Fitting a minibinder to a Pseudoalteromonas ABM domain

A glutamine on one of the target's helices lies at the center of this site, where both helices of the starting binder meet it. The target is an ABM domain-containing protein from Pseudoalteromonas, and the binder is a 76-residue miniprotein. Every structure and binding change here is a computer prediction, not a laboratory observation.

Target sequence: MSTNYVEIATFKLANGVTEADFLEQNEHFMAYIKAQPGLLYRSVSKHADSGVYTDLVYWNTLDDAKRVQAAFEHEPVCQQFAALIDKDSLSLALTEVVAQTPCSE

Starting binder: MLSPEEQEEFAAIMRQLRNFLYDDFALILRIRARRAASGSEEERAALAEQERRVLEGILGFIEFTKRRLERRFGPQ

A model of the two together, with the target as the first chain:
């Protein structure tokens, strides 16, 4: 039985990027990530007061998560998504899931 | 006439485009160099496909940037 991993990214949008800009590019990134082996769940949420976004991605295995992290070096859709993020604000953690509720359905 | 805030936003969008283009054209040049040095038809074909995808990505980001400018600074 493989251990699941969650990737947790927090960030602000780069200067001049609106939420509408971000969400438009996120649709392209969503299509890419939904096709990736091992994806279990993804959500992007926003803290209203700070404008900080949290991107949570659950992966079946550590290797699945690492493969997509490496894709940011060469996949255009990943690079396009990353271009909208303030890189100085980015916090990224990849952590082992030790407990979770099952998804409905 | 753009306000100072709008001028700063416009400059930021153009800087993001410039940085993206610089990085991806630099990547294309490296792909072309590897393709020119390769003796393998399979590797050359894979590198050609990689270049095509990068070029498509560049065009897509230019179009996306055009839409951002139109939404923020366009007439409607």
């Amino acid at each position: 039985m493989s251990t699941n991993y969650v990737e947790i990214a927090t960030f602000k949008l780069a200067n001049g990027v609106t939420e509408a800009d971000f969400l438009e590019q996120n649709e392209h990134f969503m299509a890419y990530i939904k096709a990736q082996p091992g994806l279990l769940y993804r959500s992007v949420s926003k803290h209203a007061d700070s404008g900080v976004y949290t991107d949570l991605v659950y992966w079946n295995t550590l290797d699945d998560a690492k493969r997509v992290q490496a894709a940011f070096e060469h996949e255009p859709v990943c690079q396009q998504f990353a271009a909208l993020i303030d890189k100085d604000s980015l916090s990224l953690a990849l952590t082992e899931v030790v407990a979770q509720t099952p998804c409905s359905e | 006439m753009l306000s100072p805030e709008e001028q700063e936003e416009f400059a930021a969008i153009m800087r993001q485009l410039r940085n993206f283009l610089y990085d991806d054209f630099a990547l294309i040049l490296r792909i072309r160099a590897r393709r020119a040095a390769s003796g393998s038809e399979e590797e050359r074909a894979a590198l050609a496909e990689q270049e095509r995808r990068v070029l498509e990505g560049i065009l897509g980001f230019i179009e996306f940037t055009k839409r951002r400018l139109e939404r923020r600074f366009g007439p409607q």

That glutamine is the target's Q80, and the binder's F20, G57 and F61 gather around it. Helix 1 of the binder also runs past the target's N15 and G16 loop, while helix 2 presents F64 and a row of arginines to the target's acidic D21 and E24. Each step makes a few substitutions in the binder and is compared with the parent sequence, meaning the best design up to that point.

1. The first step combines A12->H and F20->N. In the parent sequence, A12 rests against the target's N15, and F20 against its Q79 and Q80. With these substitutions, predicted binding comes out far weaker. The variant has no reliable placement on the target, so its new contacts are unknown. Asparagine probably cannot cover the surface that the phenyl ring does, though histidine may also crowd the loop.

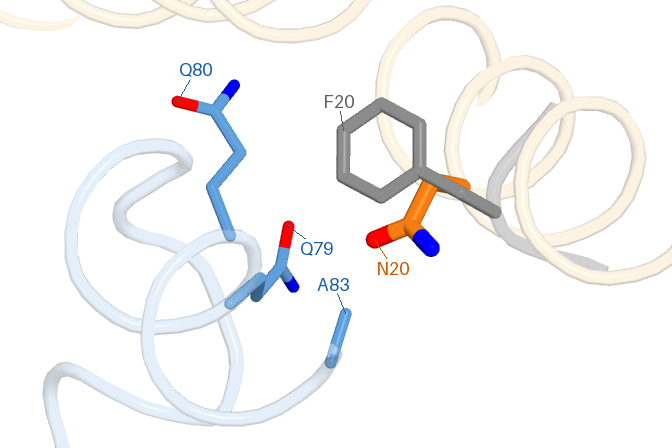
F20->N beside the target's Q79, Q80 and A83, with the old side chain gray, the new one orange and target residues blue. The close-ups each come from a single predicted structure, whose polar contacts are dashed; the text goes by what most predictions agree on, which may be fewer bonds.

2. Next come R15->E, Q16->N and F61->Q. The binder's R15 grazes the target's N15, Q16 hydrogen-bonds to that residue's backbone, and F61 lies on the target's Q80 and A83. The set is predicted to hinder binding severely, and no convincing complex emerges. Replacing a central aromatic ring with a polar amide is a plausible cause, but the three effects cannot be separated.

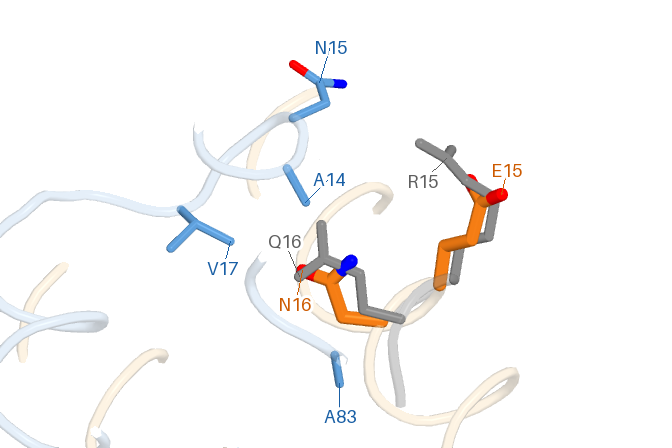
Q16->N and R15->E near the target's A14, N15, V17 and A83.

3. This step tries E9->L, Q16->F and D24->T. E9 leans on the target's G16, Q16 bonds to the backbone of its N15, and D24 just reaches its Q79. The computed call is strongly unfavorable, with the binding geometry left uncertain. Phenylalanine has no side-chain group that can hydrogen-bond to a backbone, which may be part of the cost.

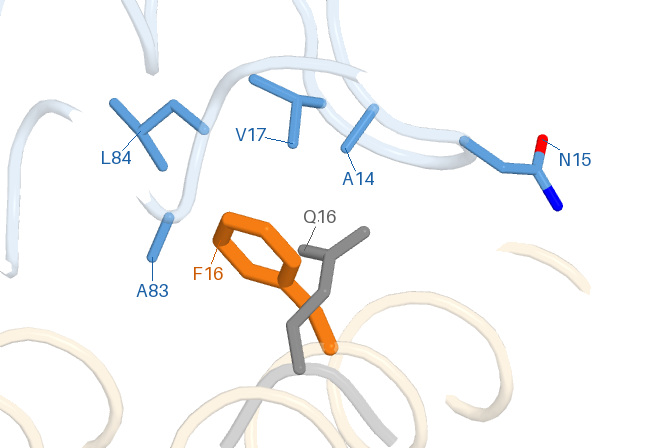
Q16->F near the target's A14, N15, V17, A83 and L84.

4. Here the substitutions are I13->T, R15->L and R67->Y. I13 and R15 only brush the target's G16 and N15, respectively, whereas R67 forms a salt bridge with its E24. The model expects a much looser binder and cannot dock it with any certainty. Tyrosine removes a positive charge facing an acidic patch, making it the likeliest suspect.

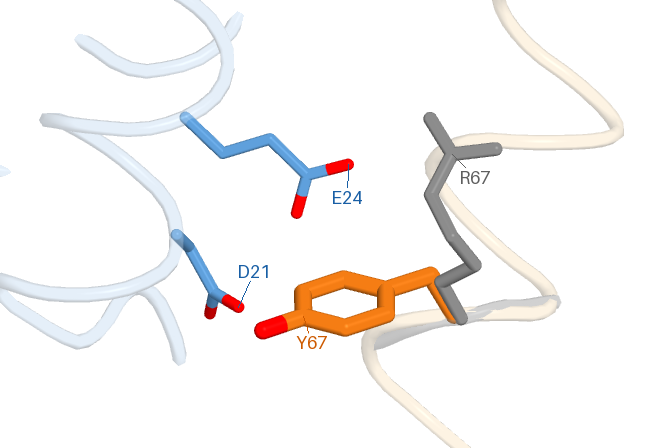
R67->Y, overlaid on the parent's pose, with the target's D21 and E24.

5. E8->A, E9->L and R71->V go in together. E8 skims the target's N15, E9 sits against its G16, and R71 pairs with its D21 and E24. Predicted binding comes out weaker than for the parent sequence, and the pose is unresolved. Valine is short and uncharged, so it presumably cannot stand in for an arginine that spans neighboring carboxylates.

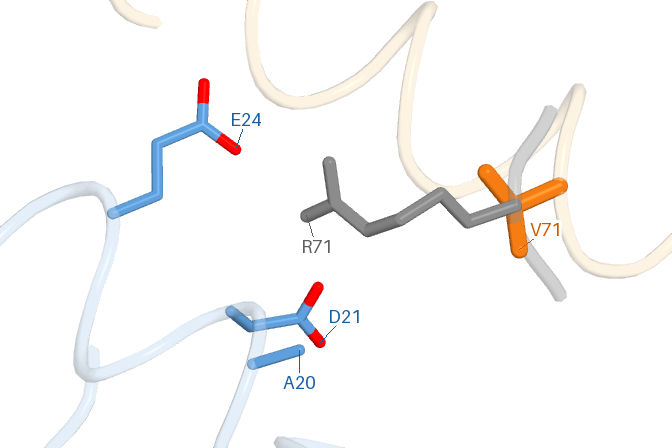
R71->V near the target's A20, D21 and E24.

6. The next pair is Q16->W and G60->L. Q16 has its hydrogen bond to the backbone of the target's N15, and G60 makes glancing contact with the target's Q80. For this binder, the pair is predicted to hinder binding badly. No dependable pose is available, but both substitutions add bulk close to the target and could hold the surfaces apart.

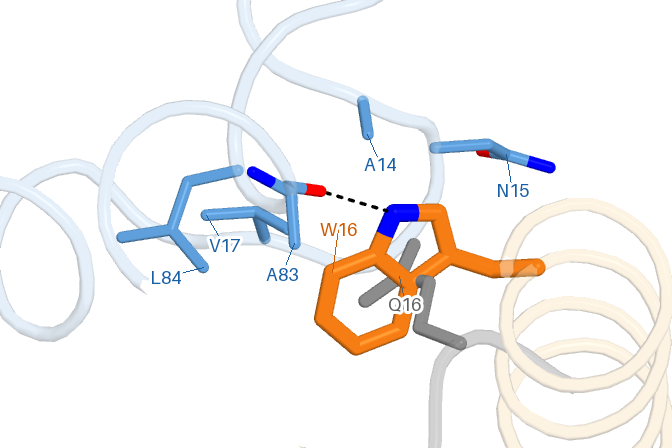
Q16->W near the target's A14, N15, V17, A83 and L84.

7. This step makes Q16->G, F20->L and V54->I. Q16 bonds to the target's N15, F20 covers its Q79 and Q80, and V54 sits at the fringe of its P76. The computed verdict is strongly unfavorable, without a settled complex to inspect. Glycine removes an amide and tends to destabilize helices, while leucine keeps the greasiness of F20 but loses its flat face. Either could matter.

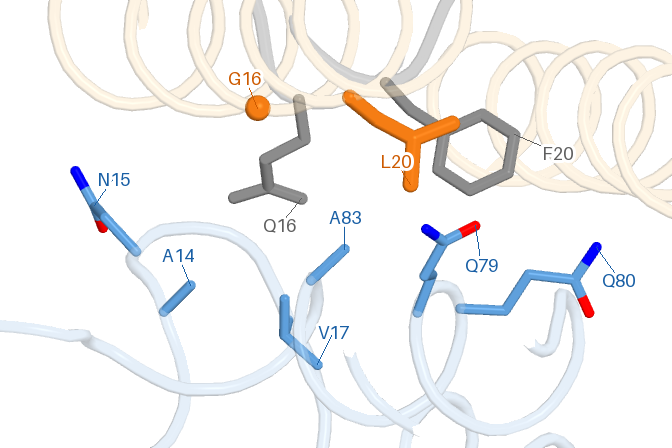
F20->L and Q16->G with the target's A14, N15, V17, Q79, Q80 and A83.

8. V54->I returns with F61->D and R68->K. V54 grazes the target's P76, and F61 lies on its Q80 and A83. R68 bonds to the backbone of the target's G16, presses on V17 and D21, and forms a salt bridge with D21. The result is predicted to be a far looser binder, with no clear docking position. Aspartate puts a charge where a ring was packed, and lysine, though positive, lacks arginine's broad hydrogen-bonding group.

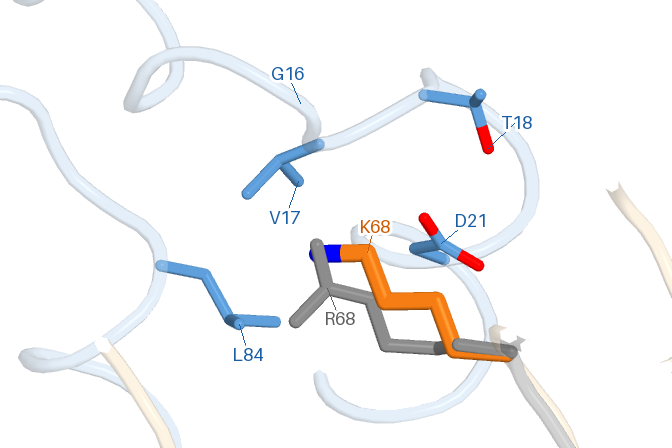
R68->K, overlaid on the parent's pose, with the target's G16, V17, T18, D21 and L84.

9. Now the substitutions are D24->N, V54->L and R71->L. The binder's D24 and V54 lightly touch the target's Q79 and P76, respectively, and R71 bridges its D21 and E24. Modelled binding comes out far weaker, and the variant's placement is uncertain. The first two changes are fairly conservative, so suspicion falls on the lost charge at position 71, as in step 5.

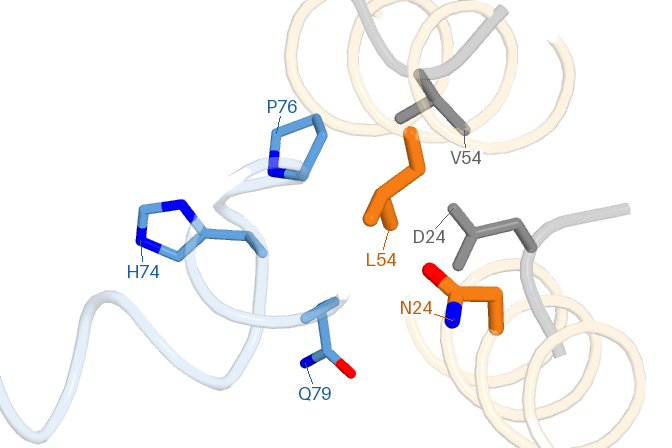
V54->L and D24->N near the target's H74, P76 and Q79.

10. E9->V and A12->Q alter the residues resting on the target's G16 and N15, respectively. Together they are predicted to hinder binding. V9 makes no lasting contact, while Q12 stays against the target's N15 and adds a hydrogen bond to the backbone of G16. Elsewhere, the binder's R68 loses its packing on the target's V17. The new bond apparently does not repay the disturbance around this loop.

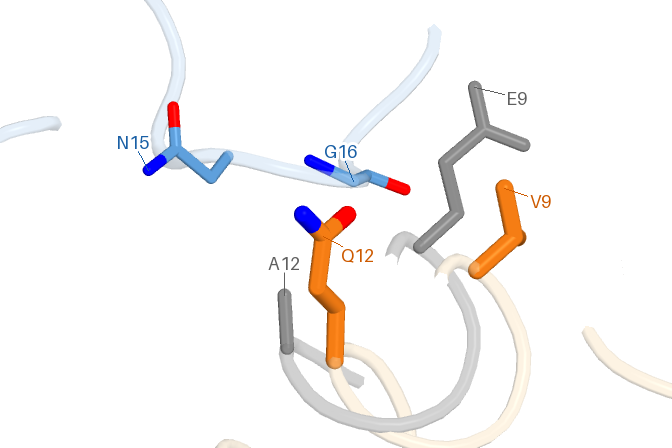
A12->Q and E9->V beside the target's N15 and G16.

11. This step combines D24->L, R68->E and R71->I. The binder's D24 is at the edge of the target's Q79, R68 engages its G16, V17 and D21, and R71 pairs with its D21 and E24. The prediction is strongly unfavorable, and no trustworthy pose results. Removing both arginines and facing the acidic patch with a glutamate probably turns attraction into repulsion.

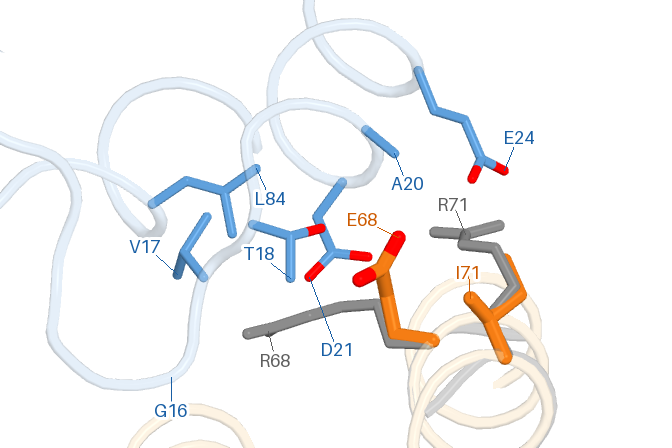
R68->E and R71->I, overlaid on the parent's pose, with the target's G16, V17, T18, A20, D21, E24 and L84.

12. Q16->E, V54->A and R68->Y follow. Q16 bonds to the target's N15, V54 brushes its P76, and R68 ties its G16 and V17 loop to D21. These are expected to make a much looser binder, and the model leaves its position in doubt. Tyrosine cannot form the salt bridge, and glutamate cannot donate a hydrogen bond as glutamine does, so there is more than one candidate explanation.

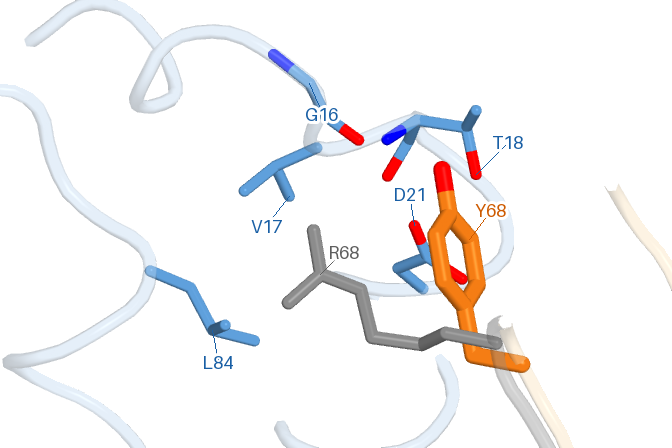
R68->Y, overlaid on the parent's pose, with the target's G16, V17, T18, D21 and L84.

13. The substitutions here are E9->Q, A12->I and G57->R. E9 and A12 lie against the target's G16 and N15, and the backbone of G57 hydrogen-bonds to its Q80. Predicted binding comes out far weaker, with no credible arrangement of the two chains. Glycine lets the target come right up to helix 2, and an arginine may block that approach. The branched isoleucine could also crowd the loop.

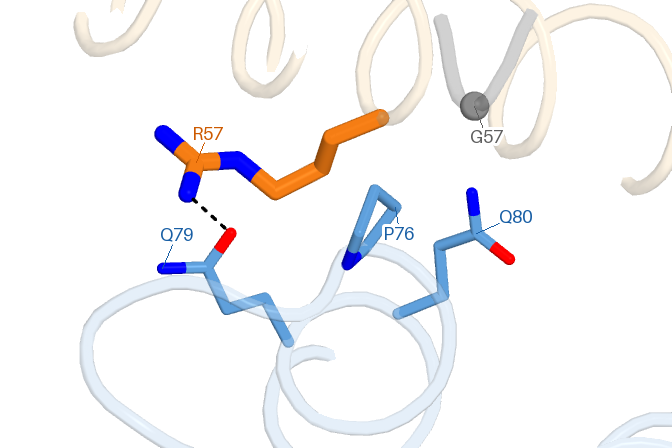
G57->R near the target's P76, Q79 and Q80.

14. This step makes Q16->N, F25->A and L27->V. Q16 bonds to the backbone of the target's N15, while F25 and L27 have no regular contact with the target. The set is predicted to help binding greatly, and it becomes the parent sequence. N16 now bonds to the backbone of the target's A83, V27 grazes the target's E73, H74 and Q79, and A25 stays clear. The binder's F20 gains packing on the target's A83, its D23 forms a salt bridge with K87, and its Q50 meets H74. The smaller side chains may let helix 1 settle closer to the target's Q80 helix. None earns the credit alone, and Q16->N did not rescue step 2, where F61 was also replaced.

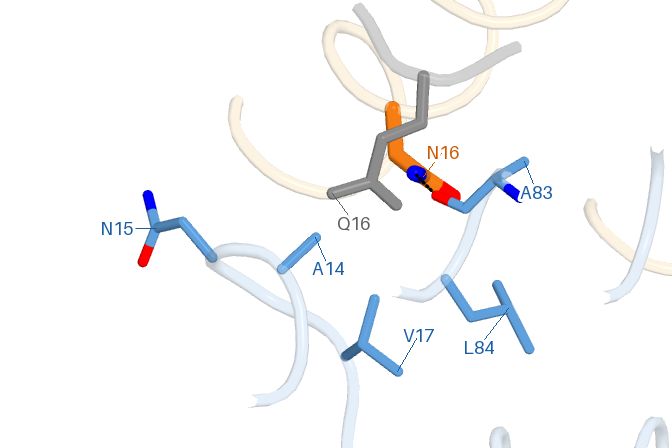
Q16->N with the target's A14, N15, V17, A83 and L84.

15. A46->E and E63->A change two helix 2 residues that do not normally touch the target. The computed call is favorable, and both are carried into the parent sequence. Neither new side chain engages the target, but the binder's R30 gains a hydrogen bond to the backbone of the target's E73. The effect is presumably indirect, perhaps through helix stability or charge distribution.

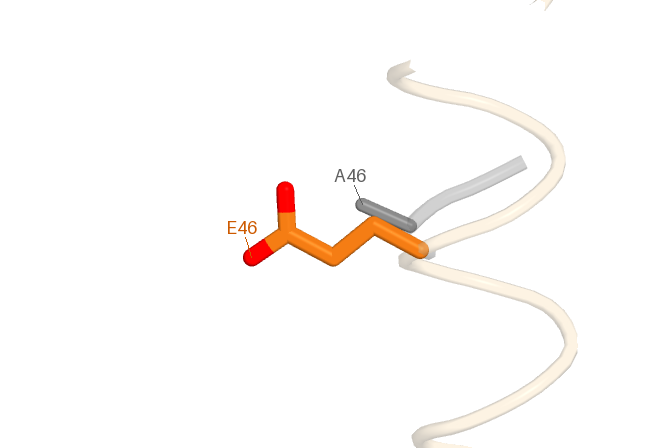
A46->E, with no target residue close enough to draw.

16. R18->E and Y22->E replace two helix 1 residues that also stand clear of the target. They are predicted to make a looser binder. Neither glutamate makes a persistent contact, and the bond from the binder's R30 to the target's E73 disappears. Extra negative charge may be unwelcome near an acidic site, or Y22 may support the fold, but the contacts do not settle it.

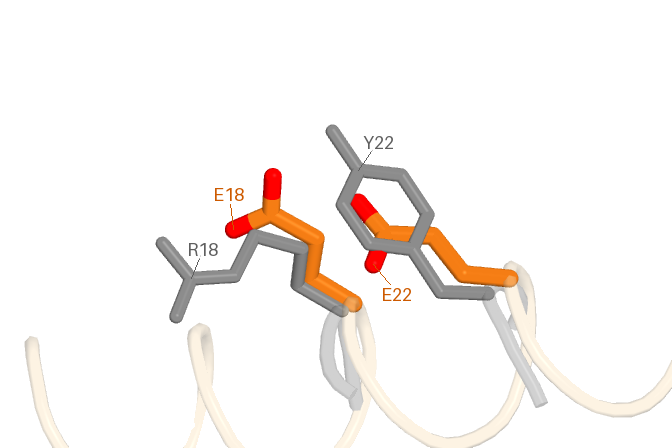
R18->E and Y22->E, with no target residue close enough to draw.

17. N16->Q restores the original residue, alongside A45->E. N16 bonds to the backbone of the target's A83, and A45 is away from the interface. Predicted binding comes out far weaker. Q16 returns to the backbone of the target's N15, E45 finds no partner, and the binder's D24 gains a hydrogen bond to the target's Q79. Meanwhile F20 loses its packing on the target's A83, and F61 its packing on L84. With step 14, this suggests that the shorter amide helps seat both rings, although A45->E may share the blame.

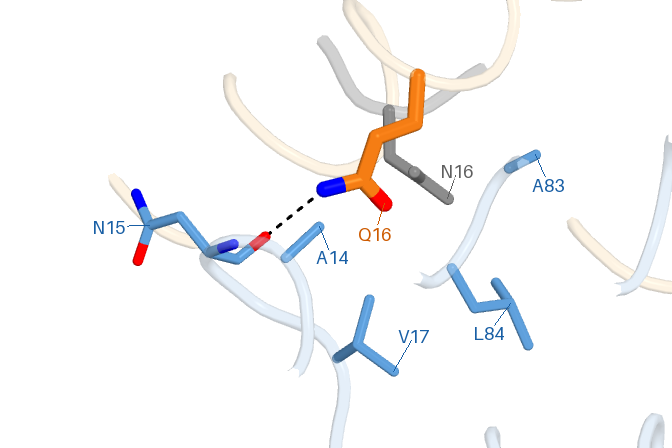
N16->Q with the target's A14, N15, V17, A83 and L84.

18. A12->F and F61->L add one ring and remove another. A12 rests on the target's N15, and F61 by now covers its Q80, A83 and L84. The pair is predicted to hinder binding sharply, and no firm pose is found. Leucine may underfill the space that F61 occupies, and phenylalanine may be too large beside the loop. Both readings agree with earlier steps at these positions.

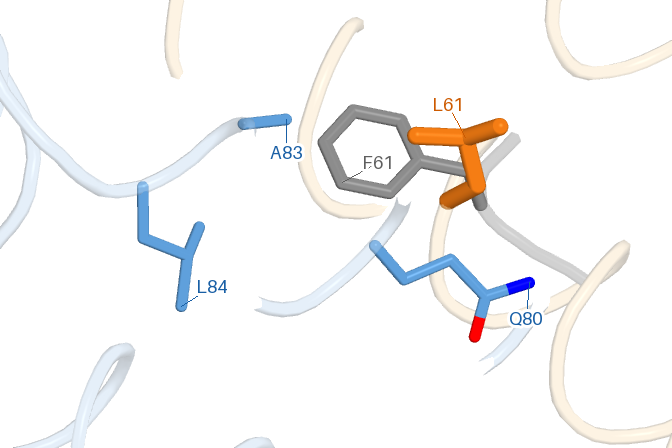
F61->L beside the target's Q80, A83 and L84.

19. This step combines R18->E, D24->M and L59->E. Of the old residues, only D24 touches the target, lightly, at Q79. The computed call is neutral, so the parent sequence stays. M24 packs against the target's Q79 and the binder's R30 against its E73, while the two glutamates stay out of contact. The added packing may be worth little, or the added charge may cancel it.

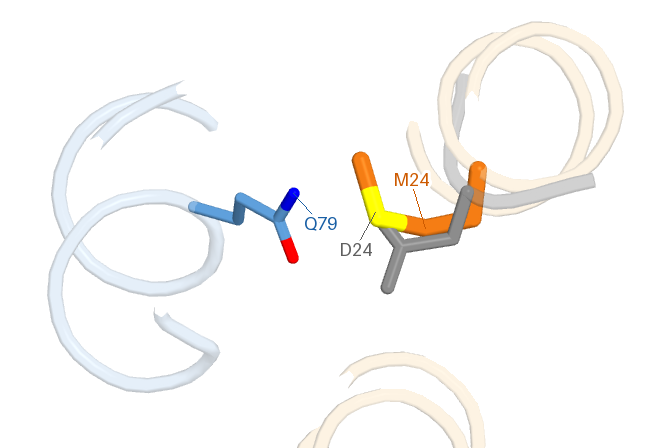
D24->M beside the target's Q79.

The best design overall is the one from step 15, carrying Q16->N, F25->A, L27->V, A46->E and E63->A. It is predicted to bind far better than the starting binder, and its interface is modelled with confidence.

Final binder: MLSPEEQEEFAAIMRNLRNFLYDDAAVILRIRARRAASGSEEERAELAEQERRVLEGILGFIAFTKRRLERRFGPQ

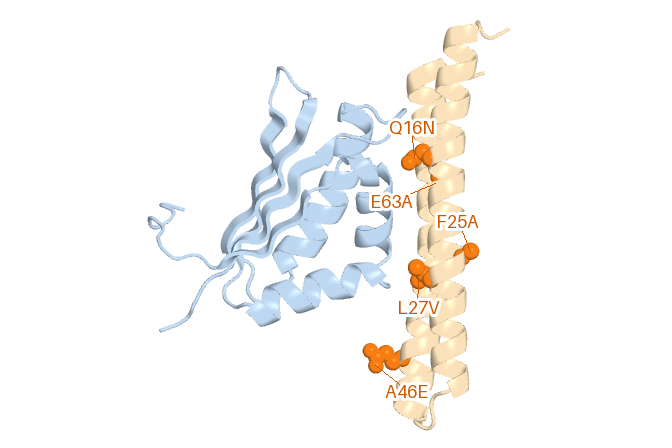
The whole final complex, with the target pale blue, the binder pale orange and the side chains that differ from the start as orange spheres.

Because every step changes several residues, the lessons are patterns across variants. The predictions favor an aromatic center, with the binder's F20 and F61 covering the target's Q79, Q80, A83 and L84. The binder's F64, never substituted, extends that packing toward the target's D21, E24 and Q25. Beside it, they favor arginines at binder positions 67, 68 and 71, facing the target's D21 and E24.

They also favor small residues where the chains come close: alanine at binder position 12 and glycine at 57 and 60. At position 16 they prefer asparagine, which bonds to the backbone of the target's A83. Around the rim, the binder's D23 pairs with the target's K87, its R53 with E75, and its R30 with the backbone of E73. The changes to avoid, by these predictions, are swapping the central rings for polar residues or leucine, neutralizing or reversing the arginines at the acidic patch, and adding bulk against the target's N15 loop or Q80.